Q: The target is the RNA polymerase sigma-24 subunit, ECF subfamily, from Cyclobacterium.

Target sequence: MKTKEFKERVISMSDRLYPMVSRMLGNAANAEDAIQEIMIKLWERRRQIKNHPNLPAFIFLTARNYCLDVIKKKKPPEDQYDAKTQLLASEPEHDSYEWQELKRNIAEVLEGLPEQQKEVMIMRDLDGMEFIEIAELTKLRVDHIRVLLSRARQQVAKELQKTYSYGKGDI

Starting minibinder: MSKREKKRRERFVKQLIKNAKRFVKDVVEDAKFKMKKLSDKGGDEDESRKLIKEAMWNIKMAVIALIALYILALKQYFSN

Folding the sequences together gives this model.
Amino acid sequence: MKTKEFKERVISMSDRLYPMVSRMLGNAANAEDAIQEIMIKLWERRRQIKNHPNLPAFIFLTARNYCLDVIKKKKPPEDQYDAKTQLLASEPEHDSYEWQELKRNIAEVLEGLPEQQKEVMIMRDLDGMEFIEIAELTKLRVDHIRVLLSRARQQVAKELQKTYSYGKGDI
Amino acid sequence: MSKREKKRRERFVKQLIKNAKRFVKDVVEDAKFKMKKLSDKGGDEDESRKLIKEAMWNIKMAVIALIALYILALKQYFSN
């Protein structure tokens, strides 16, 4: 894959990766650095991915694996160092805290879903994947994905309605 | 806020809007498909009305929930 083709097909996906990477790493500044590293890794594999039948799915998988590796390496082994690291990392962003709490609330609603429904909804509605990309990652048929997605969306709407309470059931 | 940070936020917002539009389209198409399926089976008029009302309610709730999450995400991200 030549440099121009890589830029048009791979680097152009940076915007699509940003929401997922930012959410997984919990910090917008770390997400920018992570996306740069992900693009370097994809460039090193440009020959391997040149003929991939579903390049966007491979890119999402690569980015997710990178984020999981970053999370695993940042797990603190000791309480004392963990406390100091958190203090240094928690400089100045209370907006980041509230954003993380919103993500946590959504994750809790999603955890109440059957596993396949949760997985498909995250891929479609949070990560912005197309049905063909989801089918590649889940090994499910598109018709089945549509059914799972319809059920997941209905359940989430119910749970969010309870959480927001339009001034009825909570009084 | 730097020019790079502002441009990054604009890209994030564009992606969020694109995801929201796709969500609404998917929900509407799913509701239409279910209504056609019921009509083809020759369902009872009372059952047809219940299904339509339920589908419309689910669409409204899904749209409201998505808009609320979208607005919250925008306020959080822009924190201007």
């Amino acid at each position: 894959m030549k440099t121009k083709e890589f830029k048009e097909r791979v680097i152009s996906m940076s915007d699509r990766l940003y929401p997922m990477v930012s959410r997984m790493l919990g910090n917008a500044a770390n997400a920018e650095d992570a996306i740069q590293e992900i693009m370097i890794k994809l460039w090193e594999r440009r020959r391997q991915i040149k003929n991939h039948p579903n390049l966007p799915a491979f890119i999402f998988l690569t980015a997710r694996n990178y984020c999981l590796d970053v999370i695993k390496k940042k797990k603190p082994p000791e309480d004392q160092y963990d406390a100091k690291t958190q203090l240094l990392a928690s400089e100045p962003e209370h907006d980041s805290y509230e954003w993380q709490e919103l993500k946590r609330n959504i994750a809790e609603v999603l955890e109440g879903l059957p596993e396949q429904q949760k997985e498909v909804m995250i891929m479609r509605d949070l990560d912005g994947m197309e049905f063909i990309e989801i089918a590649e990652l889940t090994k499910l048929r598109v018709d089945h994905i549509r059914v799972l997605l319809s059920r997941a969306r209905q359940q989430v709407a119910k749970e969010l309605q309870k959480t927001y309470s339009y001034g009825k059931g909570d009084i | 806020m730097s020019k790079r940070e502002k441009k990054r936020r604009e890209r994030f917002v564009k992606q969020l809007i694109k995801n929201a539009k796709r969500f609404v389209k998917d929900v509407v198409e799913d509701a239409k498909f279910k209504m056609k399926k019921l009509s083809d089976k020759g369902g009872d008029e009372d059952e047809s009305r219940k299904l339509i009302k339920e589908a419309m309610w689910n669409i409204k709730m899904a749209v409201i929930a998505l808009i609320a999450l979208y607005i919250l995400a925008l306020k959080q991200y822009f924190s201007n």

A: All structures and binding effects here are computed predictions, not measurements.

Q: The first variant puts leucine in place of the binder's Ala68 and phenylalanine in place of its Tyr77. Neither original residue steadily contacts the target. Tell me what that does to affinity.

A: It raises predicted affinity, and this variant becomes the reference. The binder shifts: Leu68 meets target Leu102, and Phe77 lies against target Tyr18, Ser22 and Ala28. Added hydrophobic contact probably helps, though neither mutation is isolated.

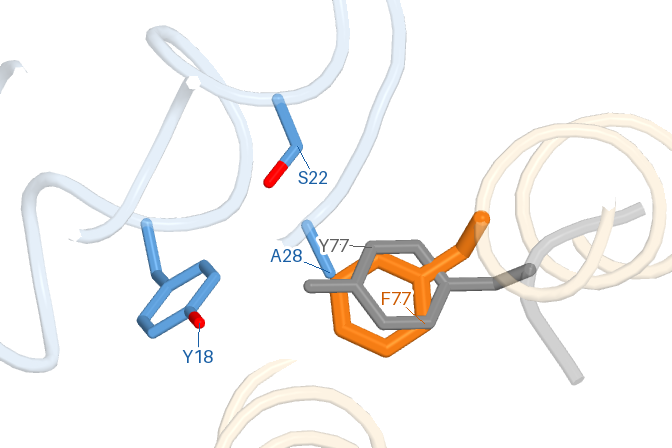
Phenylalanine in place of Tyr77 near target Tyr18, Ser22 and Ala28, with the old binder overlaid on the new pose (old side chain gray, new orange, target blue). The close-ups each come from a single predicted structure, whose polar contacts are dashed; the description keeps to bonds found in a majority of the models.

Q: Next, histidine replaces Phe23, which rests against target Asp125 and Arg153, and proline replaces Val27, which grazes Arg153. Before I order it, does it hurt binding?

A: Yes, predicted binding suffers badly, and no reliable complex emerges. Proline lacks a backbone amide hydrogen and may disrupt the first helix.

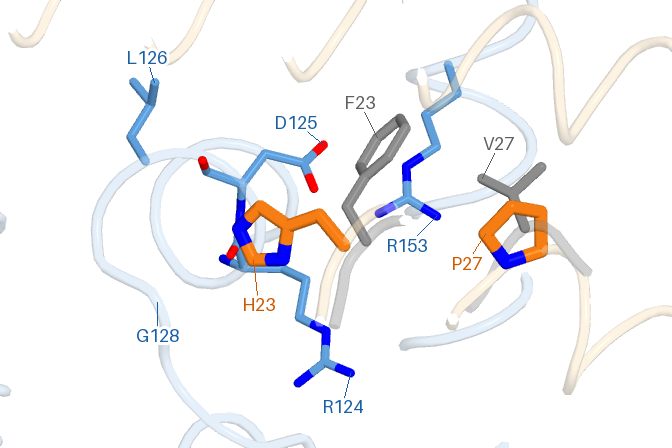
Histidine and proline in place of Phe23 and Val27, near target Asp125 and Arg153.

Q: Now phenylalanine replaces Val27, at the edge of target Arg153, and aspartate replaces Asn80, which has no steady partner. True or false: this binds less tightly than the reference.

A: True, as predicted. Asp80 hydrogen-bonds to the backbone of target Ala28 and Ala29, but Phe27 finds no lasting contact, and binder Lys34 loses its hydrogen bond to target Ser150. The ring may fit poorly here.

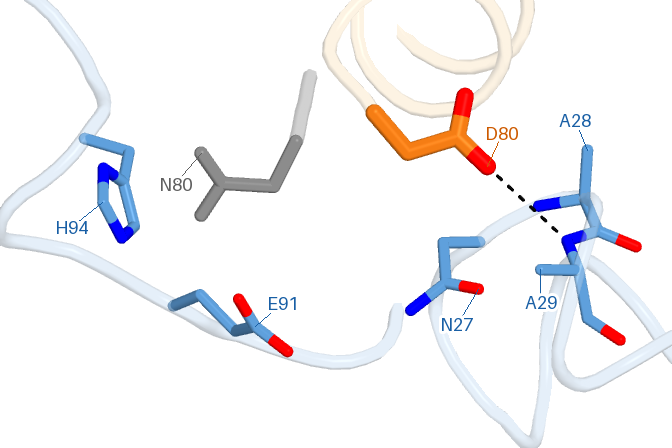
Aspartate in place of Asn80, near target Asn27, Ala28 and Ala29.

Q: Take arginine in place of Asn58, which brushes target Gln154 and Ala157, and tyrosine in place of Phe77, which touches Tyr18, Ser22 and Ala28. Harmful or helpful to the complex?

A: Very harmful, in the prediction. Arg58 gains no steady partner, Tyr77 loses target Tyr18, and binder Gln76 leaves target Gly26. The added hydroxyl may disturb this patch, though the arginine could share the blame.

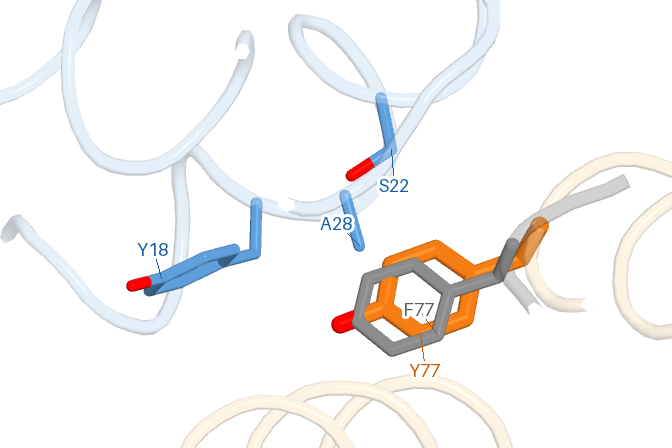
Tyrosine in place of Phe77, near target Tyr18, Ser22 and Ala28.

Q: Alanine replaces Arg4, which forms a salt bridge with target Glu32, and histidine replaces Val27, just within reach of Arg153. What happens to affinity?

A: Predicted affinity falls. His27 does lean on target Arg153, but Ala4 cannot make the salt bridge, and binder Lys34 again loses target Ser150. Those polar losses probably outweigh the gain.

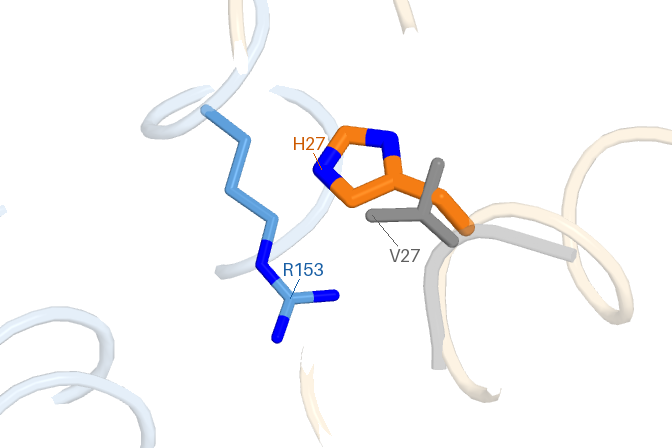
Histidine in place of Val27, beside target Arg153.

Q: Suppose valine replaces both Ala62, which skims target Ala157, and Leu68, which touches Leu102. Would binding suffer?

A: Yes, it is expected to weaken. The binder repositions, Val68 meets target Ile106 instead, and Val62 has no steady partner. Valine is shorter than leucine and less suited to helices than either original residue, which may explain it.

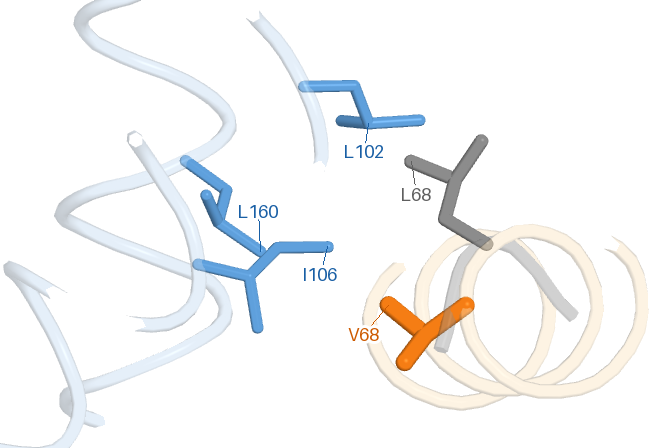
Valine in place of Leu68, near target Leu102, Ile106 and Leu160.

Q: Serine replaces Arg8, which touches target Ala28 and pairs with Glu32, and leucine replaces Ala65, which grazes Val156 and Leu160. True or false: binding is weaker than the reference's.

A: True, by prediction. Ser8 hardly reaches the target, and Leu65 makes no lasting contact. Binder Arg11 picks up target Glu32, but apparently does not compensate for the losses.

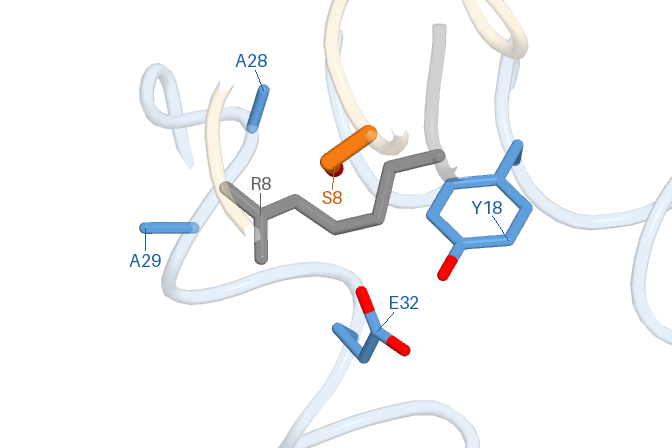
Serine in place of Arg8, near target Tyr18, Ala28 and Glu32.

Q: Gln76 hydrogen-bonds to the backbone of target Ser22 and Ala89 and touches Gly26 and Leu88; Phe77 contacts Tyr18, Ser22 and Ala28. Is glutamate in place of Gln76, with tyrosine in place of Phe77, harmful or helpful?

A: Harmful to the modelled complex. The pose moves, Tyr77 loses its hold, and Glu76 sits near the like-charged target Asp95. Glutamate cannot donate hydrogen bonds as glutamine does, a plausible handicap beside backbone carbonyls.

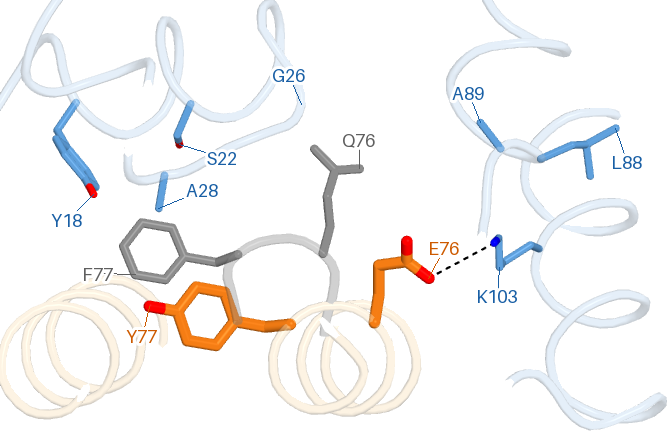
Glutamate and tyrosine in place of Gln76 and Phe77, near target Tyr18, Ser22, Gly26 and Ala28.

Q: Aspartate replaces Gln15, which lies across target Asp15, Arg16 and Pro19, and tyrosine replaces Val27, on the fringe of Arg153. Tell me the effect on affinity.

A: Predicted affinity drops sharply, with no dependable binding arrangement. The new aspartate could repel target Asp15, and position 27 again carries a bulky ring; either might be responsible.

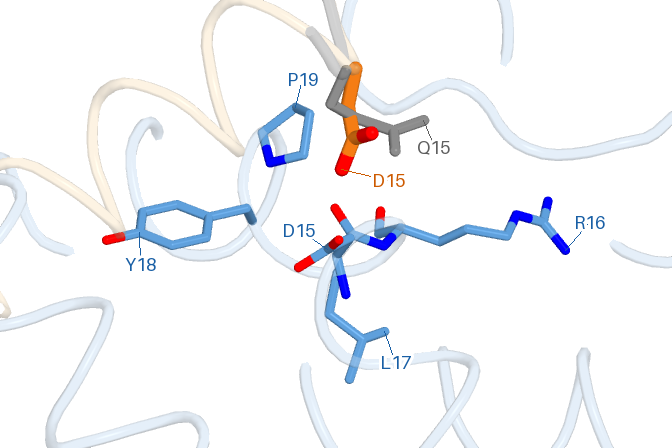
Aspartate in place of Gln15, overlaid on the earlier pose near target Asp15, Arg16 and Pro19.

Q: Tyrosine replaces Lys75, which pairs with target Asp95 and touches Trp99, and aspartate replaces Gln76, the backbone partner of Ser22 and Ala89. Before this goes on the order sheet, does it hurt binding?

A: Yes, computed binding suffers. The binder shifts, and neither new residue holds a steady contact. Losing the salt bridge and hydrogen bonds together may loosen this end of the helix.

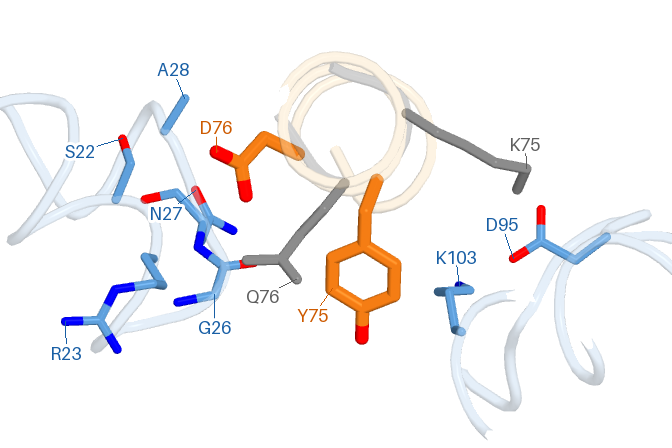
Tyrosine and aspartate in place of Lys75 and Gln76, near target Ser22, Gly26 and Asp95.

Q: Phenylalanine replaces Met61, which touches target Ala157 and Gln161, and aspartate again replaces the backbone-bonding Gln76. True or false: this binds less tightly than the reference.

A: True, according to the prediction. Phe61 keeps the same partners, while Asp76 trades the glutamine's contacts for a salt bridge with target Lys103. That looks like a poor exchange, although the phenylalanine's share is unknown.

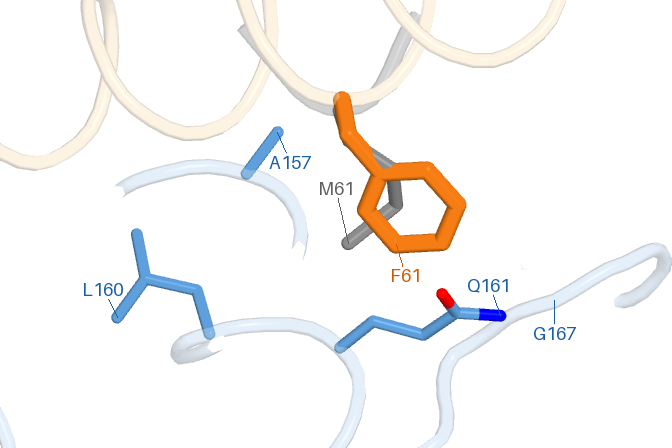
Phenylalanine in place of Met61, near target Ala157, Leu160 and Gln161.

Q: Aspartate replaces Asn19, which brushes target Pro19 and Leu126 through Gly128, and leucine replaces Phe23, which contacts Asp125 and Arg153. Helpful or harmful?

A: Predicted to be harmful. The pose changes, Leu23 keeps only target Arg153, and binder Arg8 loses its salt bridge to target Glu32. Asp19 brings negative charge near target Asp125, which is probably unwelcome.

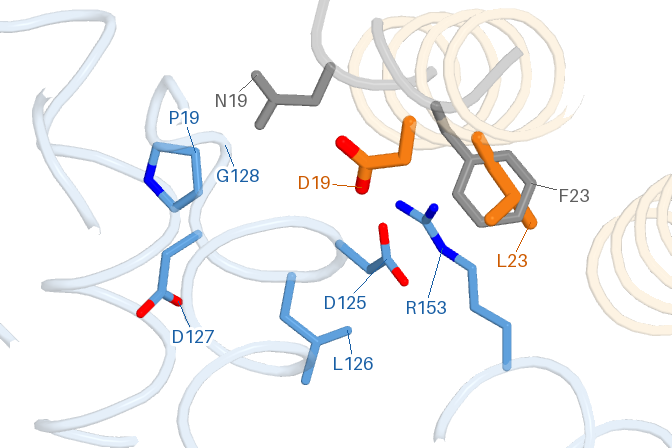
Aspartate and leucine in place of Asn19 and Phe23, near target Asp125, Asp127 and Arg153.

Q: At those same sites, histidine replaces the lightly engaged Asn19, and lysine replaces Phe23 beside target Asp125 and Arg153. What does that do to affinity?

A: It greatly lowers predicted affinity, leaving no trustworthy pose. Lysine might pair with target Asp125 but could also repel Arg153; without contacts to inspect, the cause stays open.

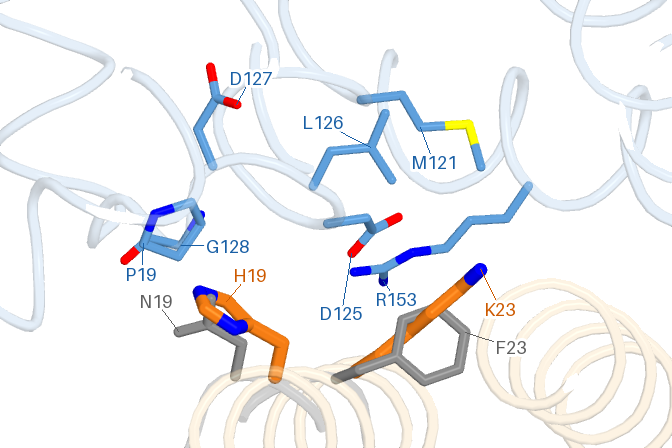
Histidine and lysine in place of Asn19 and Phe23, near target Asp125, Asp127 and Arg153.

Q: Leucine replaces Asp30, which hydrogen-bonds to target Ser150, and phenylalanine replaces Gln76, which bonds to the Ser22 and Ala89 backbone. Should I expect binding to suffer?

A: Yes, severely: the prediction finds no convincing complex. Neither new side chain can make those hydrogen bonds, so two widely separated anchors are probably lost at once.

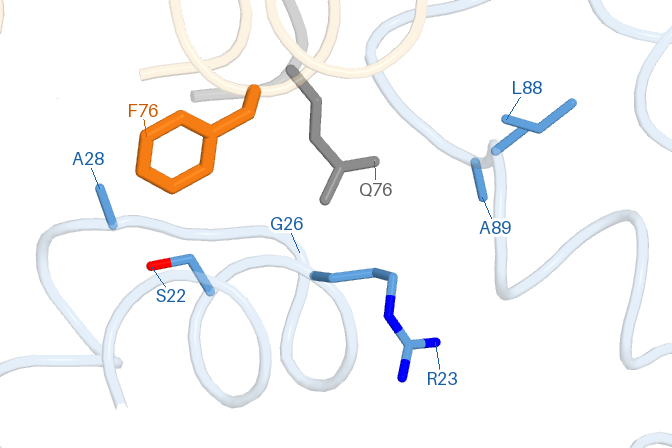
Phenylalanine in place of Gln76, near target Ser22, Gly26, Leu88 and Ala89.

Q: Serine replaces Phe23, against target Asp125 and Arg153, and phenylalanine replaces Ala65, which skims Val156 and Leu160. True or false: this binds less tightly than the reference.

A: False; it is predicted to bind more tightly and becomes the reference. Ser23 hydrogen-bonds to target Asp125, while Phe65 nestles among target Leu110, Met121, Val156 and Leu160. The ring seems to fill a hydrophobic pocket that leucine did not engage, and a small hydroxyl suits the aspartate, but the credit cannot be divided.

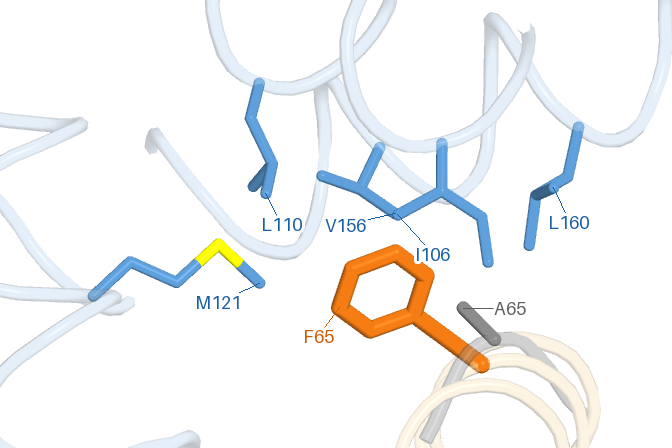
Phenylalanine in place of Ala65, among target Ile106, Leu110, Met121, Val156 and Leu160.

Q: In this reference, Ala62 has no steady partner and Lys75 touches target Trp99. Is glutamine in place of Ala62, with tyrosine in place of Lys75, harmful or helpful?

A: Helpful to predicted binding, so both carry forward. Gln62 reaches target Arg153 and Ala157, and Tyr75 lies against target Asp95 and Trp99. Both probably extend the contact surface. Tyr75 made no steady contact alongside Asp76, so its value may depend on its surroundings.

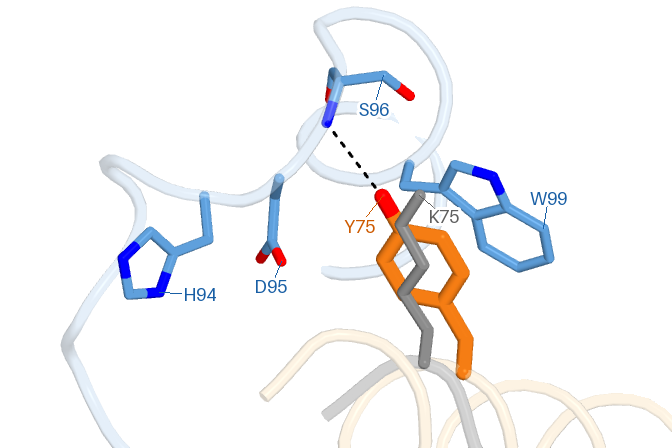
Tyrosine in place of Lys75, near target Asp95 and Trp99.

Q: Which design is best overall?

A: This last variant, predicted to bind far better than the start, with a confidently modelled interface. It carries Ser23, Gln62, Phe65, Leu68, Tyr75 and Phe77.

Final sequence: MSKREKKRRERFVKQLIKNAKRSVKDVVEDAKFKMKKLSDKGGDEDESRKLIKEAMWNIKMQVIFLILLYILALYQFFSN

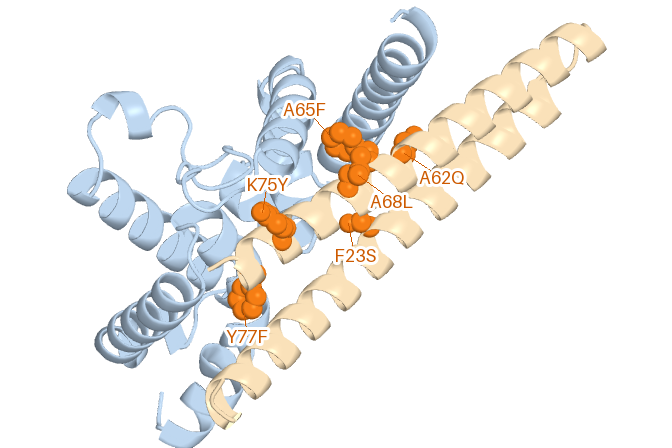
The final complex, with the target pale blue, the binder pale orange and the changed side chains as orange spheres.

Q: So what does this target want from a binder?

A: The predictions favor a hydrophobic face on the binder's second helix. Phe65 fills the pocket around target Leu110, Met121 and Val156, supported by Met61, Leu68, Leu69 and Leu72. Further along, Tyr75 meets target Trp99, and Phe77 meets target Tyr18 and Ala28. Neutral glutamines suit position 62, beside target Arg153, and position 76, which bonds to the target backbone.

On the first helix they favor matched polar groups: Arg8 for target Glu32, Arg11 for Asp15, Arg22 for Glu130, Ser23 for Asp125, Asp26 for Arg124 and Arg153, and Asp30 and Lys34 for Ser150.

They argue against replacing Gln76, removing Arg4 or Arg8, putting acids at 15 or 19, proline or aromatic rings at 27, and tyrosine at 77. Because every variant pairs two mutations, each single-position lesson remains an inference.